User: How can an antibody grip a surface that mixes polar loops, offering backbone groups for hydrogen bonding, with helices rich in hydrophobic side chains? The target is a gammaproteobacterial DsbA family protein, and the binder is an Fv.

Target: MSTLRIPVGPDDHAQGPADAPVTLVEYADYQCPYCAQAFPVVRQLQDRFGHDLRLVFRNFPLSQAHPQALPAALVAEFAGQHRKFWPAHDALFENQDRLGGSLYAELLETLGLGADALESALQSPRCSNASRPTWTAACAAA

Starting binder: VH: EVQLVESGGGLVQPGGSLRLSCAASGFNIGTYSLSWVRQAPGKGLEWVATILGGSGTTYYLDSVKGRFTISRDSSKNTLYLQMNSLRAEDTAVYYCAPDDYFYPMYWGQGTLVTVSS VL: DIQMTQSPSSLSASVGDRVTITCKASQNIFFILAWYQQKPGKAPKTLIYLTVNLHTGVPSRFSGSGSGTDFTLTISSLQPEDFATYFCLQMDSNSYTFGQGTKVEIK

This is the structural model for those sequences.
Amino acid sequence: MSTLRIPVGPDDHAQGPADAPVTLVEYADYQCPYCAQAFPVVRQLQDRFGHDLRLVFRNFPLSQAHPQALPAALVAEFAGQHRKFWPAHDALFENQDRLGGSLYAELLETLGLGADALESALQSPRCSNASRPTWTAACAAA
Amino acid sequence: EVQLVESGGGLVQPGGSLRLSCAASGFNIGTYSLSWVRQAPGKGLEWVATILGGSGTTYYLDSVKGRFTISRDSSKNTLYLQMNSLRAEDTAVYYCAPDDYFYPMYWGQGTLVTVSS
Amino acid sequence: DIQMTQSPSSLSASVGDRVTITCKASQNIFFILAWYQQKPGKAPKTLIYLTVNLHTGVPSRFSGSGSGTDFTLTISSLQPEDFATYFCLQMDSNSYTFGQGTKVEIK
């Protein structure tokens, strides 16, 4: 078995060349202080290694510890459906102390994304019946 | 069974101090976000403080910053609220509650704090 | 800080009635809103999270809707056990704010 249980694939959020010799896979949540501390370090690595580094980010929300982890992950995944994952990702870590509805409203407006599509997805039977592990994906896909 | 039981309430004079305890059972207190929420007699609910799981990052209502300290002791599976420089406006029933809205919500029964001369 | 204003402050209704409670935020809070029920002498319990999602064990007669600044809790057919006070909550991580509550009385 590889050192990575889930191989990097086309459904991952990736930044940098697909053929980079090094791939960094980050499992994180937007309300984790360690993840926020790592954020500027990861950015410095991207700046220094350029085309040699591919970053893959996977949402790993610890909902019991972090009340905003799942809502923030949903915002990032929704932005990703509109090709704006990385701008949303950056803003969520940069504003970790403000995670909450007011930040999400501001962020989506800045990205030119309407909240109506997300509201419809949240109200769907698929989303309202989803278990915690699948909730973000089910709600975003609707 | 998940339970939260508050204790440590009582009568205290203005300017005094009191430490509330919230004993948790059925889950590990260190891995959950927990809050103190208060309710003055005949009034609504007011959030007081939160401590995040894992990191222990804390947030406070502005009017209690510098006076109240939320903390936990994982070896005793207990949440605390240290209340200093108490004022009459702090008189309330204090509830201990988990913040994770995906789990069953099991607020404690509350403990009464009365600040009066 | 975000202010949450509930309407009405109280209401009386008969069993079987449709009841609507509103909550208005002083600024856009997206969908990050919860509803709580508190019966006399009891601690509150969660009814709805993220505006629309029923908490485990909550009857389907409860529903939530809204977005942005205007939110609604609806009880489609009021039951005797629904006599309680209802609160909305916004949950910005550095400032949780409850509405002042709506008392529902059964005639």

Advisor: It has to match polar partners and hydrophobic shapes at once. All structures and binding effects here are computed estimates, not measurements. Numbering is sequential along each chain. Binder residues carry VH or VL, and the others belong to the target. Each variant is compared with the baseline, the best design so far.

User: VL Ile32 in CDR-L1 rests against Gly101 and Tyr104. What is the expected outcome of VL Ile32→Tyr?

Advisor: Probably greatly diminished binding. No reliable pose emerges, perhaps because the ring is too large to fit against this helix.

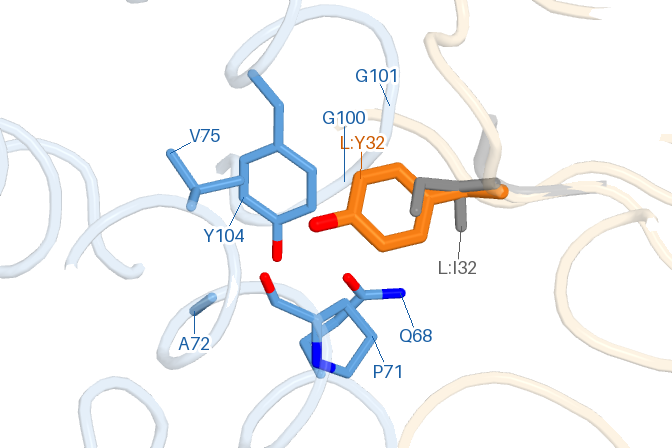
VL Ile32→Tyr overlaid on the earlier pose near Gly101 and Tyr104, with the old side chain gray, the new one orange and target residues blue. Only one of the repeated predictions is pictured each time, with dashes for its possible hydrogen bonds; the text follows the consensus of the predictions, so the two can differ.

User: VL Asn53 in CDR-L2 grazes Leu122, Cys127 and Ser128, while VL Ser93 in CDR-L3 hydrogen-bonds to the backbone of Asp97 and Leu99. Is VL Asn53→Arg with VL Ser93→Ala an improvement or a liability?

Advisor: A predicted liability. The arginine only skims the target, and the alanine keeps just the backbone-to-backbone bond with Leu99. The missing hydroxyl may matter, though either mutation could be responsible.

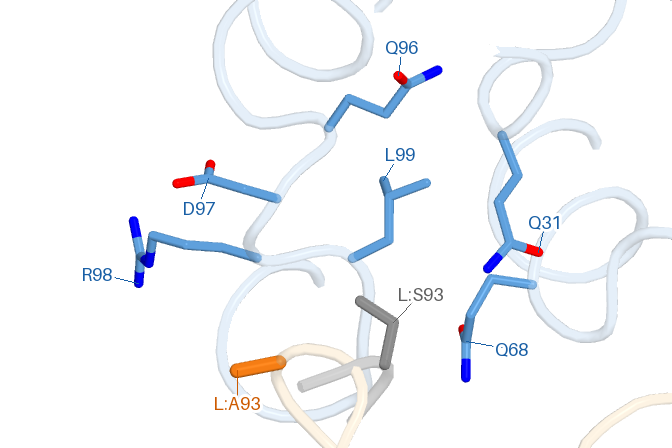
VL Ser93→Ala beside Asp97 and Leu99.

User: VH Asp100 in CDR-H3 touches Gln64 and hydrogen-bonds to its backbone. VL Asp92 in CDR-L3 bonds to Gly101 and Ser102. Up, down or flat after VH Asp100→Trp with VL Asp92→Asn?

Advisor: Far down, as modelled. Both new residues lose those bonds and merely brush the target. The carboxylates may be better suited to accepting hydrogen bonds here, but their effects are not separated.

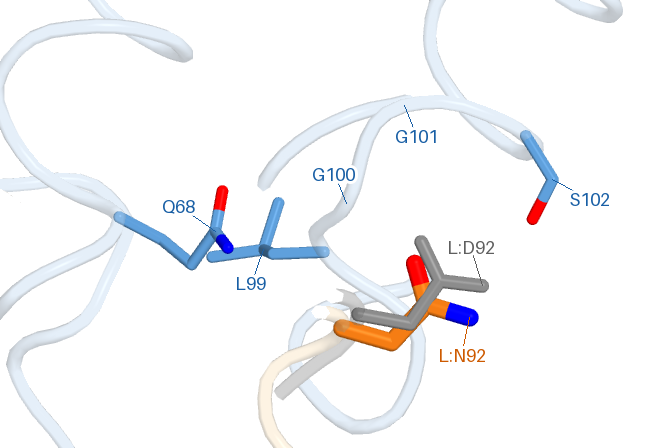
VL Asp92→Asn beside Gly100, Gly101 and Ser102.

User: VH Ser33 in CDR-H1 pairs backbones with Gln64 and touches Ala65 and Pro67. Does binding rise after VH Ser33→Thr with VH Asp100→Asn, which again alters the Gln64 contact?

Advisor: No, it is predicted to fall. The threonine adds a bond to Ala65's backbone, but the asparagine has no lasting contact, and CDR-H2 loses touch with Gln31, Pro33 and His66. Added bulk or lost charge could be responsible.

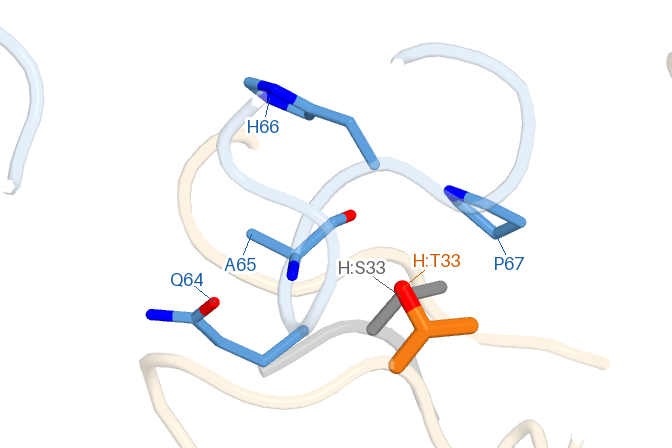
VH Ser33→Thr beside Gln64, Ala65 and Pro67.

User: The backbone of VL Met91 in CDR-L3 hydrogen-bonds to Gln68. Does VL Met91→His do anything?

Advisor: Yes, it sharply weakens predicted binding, leaving the pose uncertain. A backbone bond alone doesn't explain that, though a rigid ring might distort the loop.

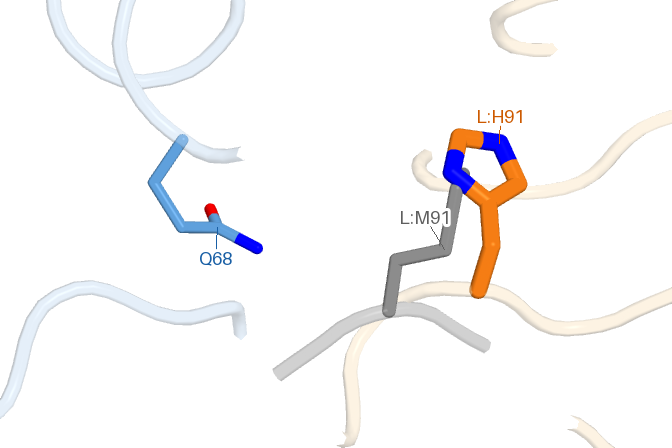
VL Met91→His near Gln68.

User: VH Gly53 in CDR-H2 pairs backbones with Ala65. If we swap in VH Gly53→Ala and VH Asp100→Met, at the Gln64 contact, does the binder hold on differently?

Advisor: Yes, its predicted hold is much weaker, with no dependable pose. A methyl group may crowd the backbone pairing, or methionine may fail to replace the carboxylate.

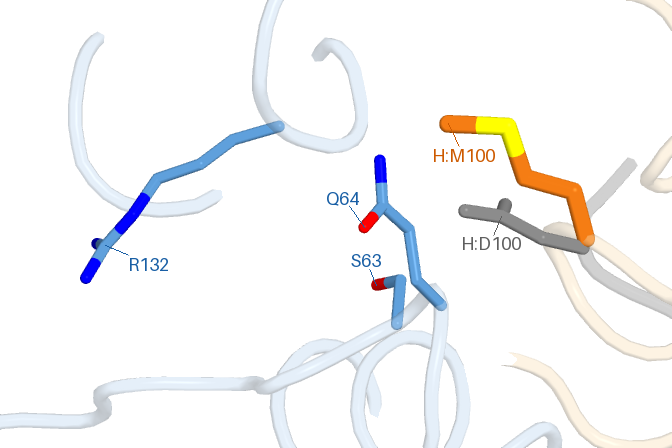
VH Asp100→Met near Ser63, Gln64 and Arg132.

User: VL Asn28 in CDR-L1 lies against Ala105. What should we expect from VL Asn28→Ile?

Advisor: Probably much poorer binding, and the complex cannot be placed with confidence. The Ala105 contact doesn't explain this; a branched hydrophobic residue may disfavor the loop's shape.

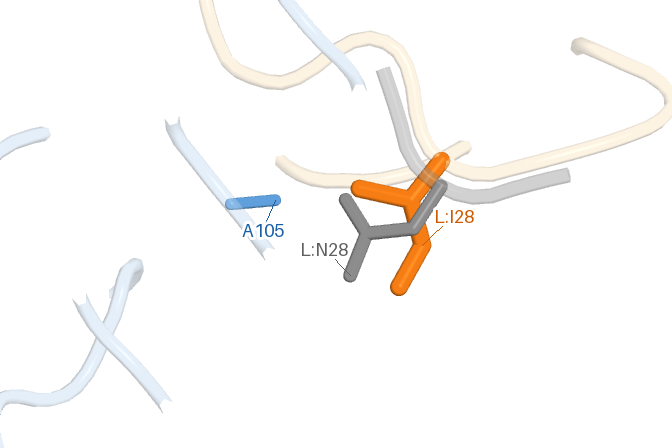
VL Asn28→Ile near Ala105.

User: VH Thr31 in CDR-H1 pairs backbones with Ala65, and VL Asn53 grazes Leu122, Cys127 and Ser128. Does VH Thr31→Ser with VL Asn53→His help or hurt?

Advisor: It helps predicted binding, and both mutations enter the baseline. The serine keeps the Ala65 bond. The histidine settles against Ser128 and hydrogen-bonds to its backbone and to Trp135. A ring that both packs and bonds plausibly suits this patch, though the serine may also contribute.

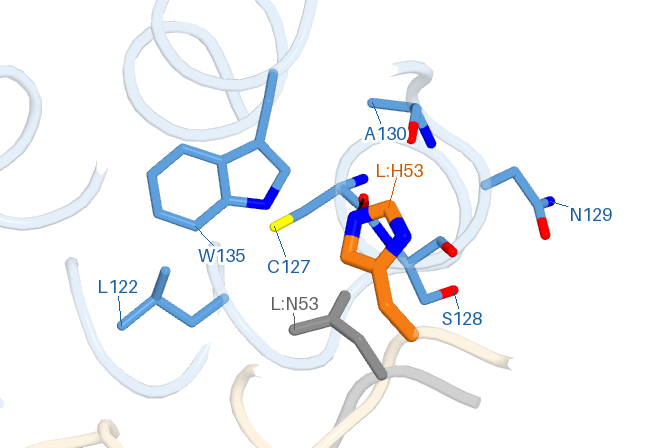
VL Asn53→His near Cys127, Ser128 and Trp135.

User: VL Thr51 in CDR-L2 has no lasting target contact, while VL His53 bonds to Ser128 and Trp135. Up, down or flat after VL Thr51→Ala with VL His53→Phe?

Advisor: Down, in the prediction. The alanine makes no steady contact either. The phenylalanine touches Leu122, Cys127 and Trp135 without hydrogen bonding. That suggests the ring nitrogens matter, although the alanine could affect the loop.

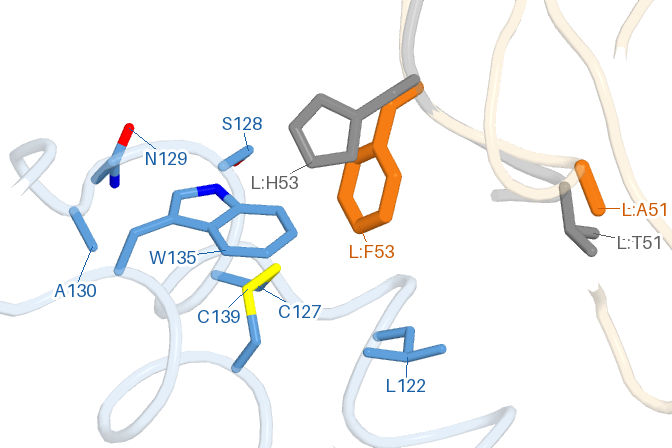
VL His53→Phe and VL Thr51→Ala, with Leu122, Cys127, Ser128 and Trp135.

User: VH Ser33 still pairs with Gln64 and touches Pro67. Does binding rise after VH Ser33→Thr alone?

Advisor: No, it is predicted to fall steeply. The threonine again bonds to Ala65's backbone, but VH Ser31 loses its own bond there, and VH Leu52 leaves Gln31. The extra methyl probably disturbs a close fit.

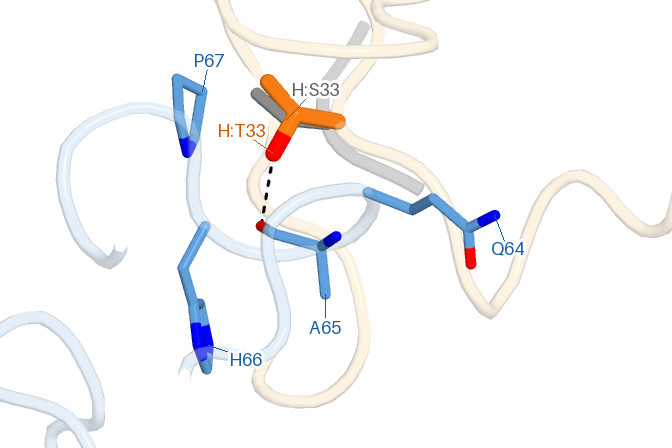
VH Ser33→Thr beside Gln64, Ala65, His66 and Pro67.

User: VH Ser31 pairs with Ala65, and VH Ser55 in CDR-H2 touches Pro33. Does VH Ser31→Thr with VH Ser55→Gly change anything?

Advisor: Yes, it weakens predicted binding. The Ala65 bond survives, but the glycine gives up Pro33 and only brushes Tyr34, while VL His53 loses its Trp135 bond. Lost packing is a plausible cause, but the reversion to threonine may share the blame.

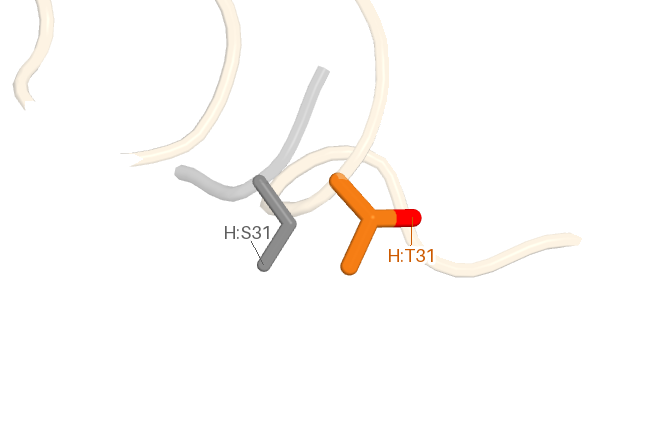
VH Ser31→Thr, with no target residue close enough to be drawn.

User: VH Phe102 in CDR-H3 sits against Leu70 and Arg132. With VH Phe102→Tyr, does the binder hold on differently?

Advisor: Yes, it is expected to hold far less well. The ring keeps those neighbors, but VL His53 loses its bond to Trp135, and VL Asp92 its bond to Ser102's backbone. Accommodating the hydroxyl may shift the interface.

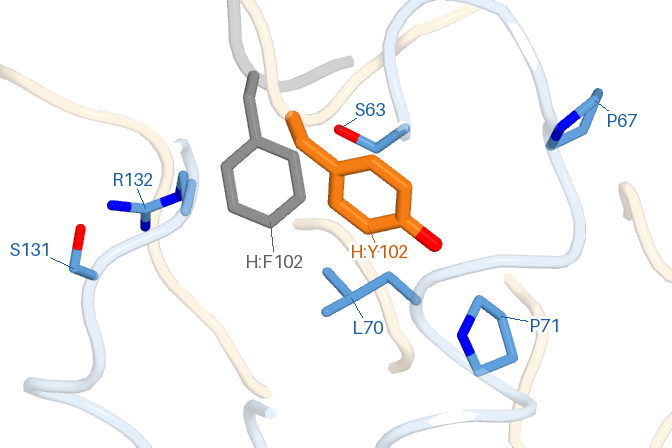
VH Phe102→Tyr near Leu70 and Arg132.

User: VH Tyr101 in CDR-H3 now only skims Pro67 and Pro71, and VL Ser93 bonds to Asp97 and Leu99. What is the expected outcome of VH Tyr101→Lys with VL Ser93→Lys?

Advisor: Probably greatly diminished binding. VH Lys101 reaches Ala142's backbone, but VL Lys93 keeps only the backbone pairing with Leu99, and VH Asp100 loses a salt bridge the baseline makes with Arg132. Positive charge near that arginine, or the missing serine hydroxyl, could explain it.

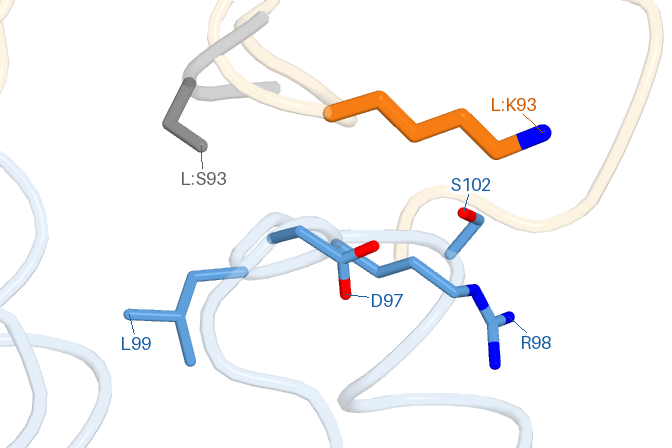
VL Ser93→Lys near Asp97 and Leu99, with the old binder overlaid on the new pose.

User: VL Phe30 in CDR-L1 touches Gly101, Tyr104, Leu108, Leu118 and Leu122. Is VL Phe30→Leu an improvement or a liability?

Advisor: A predicted improvement, and it joins the baseline. The leucine keeps Tyr104 and Leu108, while VL Ile29 now reaches Gly101 and VL Phe31 reaches Leu118. A smaller hydrophobic side chain seems to let its neighbors settle against the helices.

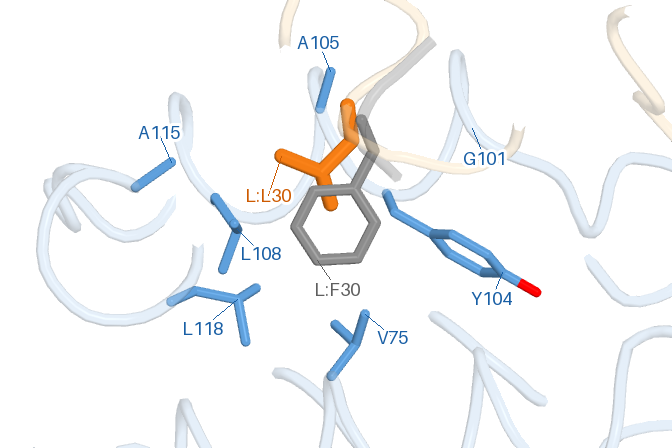
VL Phe30→Leu near Tyr104, Leu108 and Leu118.

User: VH Phe102 now touches Leu70, Arg132 and Trp135. Up, down or flat after VH Phe102→Asp?

Advisor: Down, as computed. The aspartate touches only Arg132, without a salt bridge. Losing the ring's packing against Leu70 and Trp135 probably costs more than the charge returns.

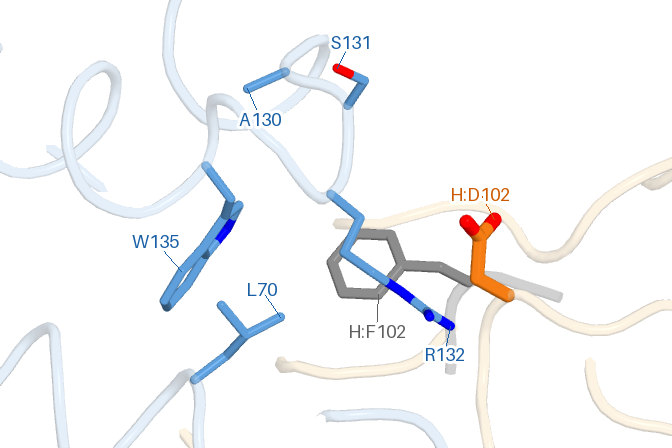
VH Phe102→Asp near Leu70, Arg132 and Trp135.

User: VH Tyr32 in CDR-H1 rests against Gln64, and VH Gly53 pairs with Ala65. Does binding rise after VH Tyr32→His with VH Gly53→Glu?

Advisor: No, predicted binding drops sharply, and no trustworthy pose remains. Glutamate may crowd the backbone pairing, but this glycine is never mutated alone, so the histidine could also be responsible.

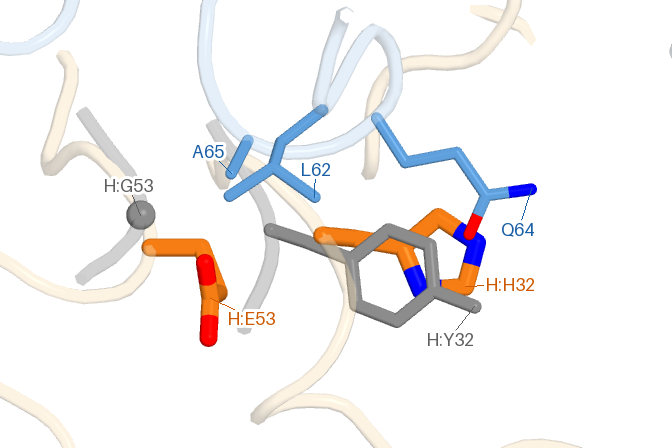
VH Gly53→Glu and VH Tyr32→His near Leu62, Gln64 and Ala65.

User: Which design comes out best?

Advisor: The one carrying VH Thr31→Ser, VL Asn53→His and VL Phe30→Leu. It is predicted to bind far better than the starting design, with a confidently modelled interface.

Final binder: VH: EVQLVESGGGLVQPGGSLRLSCAASGFNIGSYSLSWVRQAPGKGLEWVATILGGSGTTYYLDSVKGRFTISRDSSKNTLYLQMNSLRAEDTAVYYCAPDDYFYPMYWGQGTLVTVSS VL: DIQMTQSPSSLSASVGDRVTITCKASQNILFILAWYQQKPGKAPKTLIYLTVHLHTGVPSRFSGSGSGTDFTLTISSLQPEDFATYFCLQMDSNSYTFGQGTKVEIK

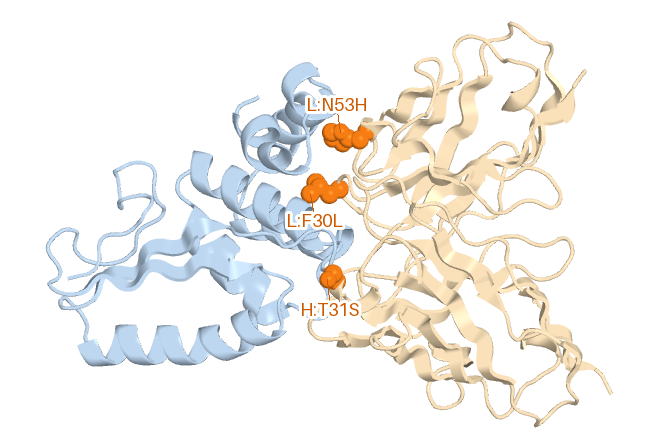
The final complex, with the target pale blue, the binder pale orange and side chains that differ from the start as orange spheres.

User: What does this target want from a binder?

Advisor: The predictions favor small residues where backbones meet along Gln64 and Ala65: serine at VH 33 and, less certainly, serine at VH 31 and glycine at VH 53. Nearby, they favor phenylalanine at VH 102 against Leu70, Arg132 and Trp135, and probably aspartate at VH 100 to pair with Arg132.

The helical face around Tyr104 and Leu108 appears to suit medium-sized aliphatic side chains, leucine at VL 30 and isoleucine at VL 32. Polar groups seem best where they have partners: VL His53 at Ser128 and Trp135, and VL Asp92 and VL Ser93 along Asp97 to Ser102, though that evidence comes from paired mutations.

The predictions argue against added bulk at VL 32 or VH 33, a hydroxyl or negative charge at VH 102, and replacing VL Asn28 with isoleucine or VL Met91 with histidine. A new hydrogen bond can still come with weaker modelled binding when neighboring contacts are lost.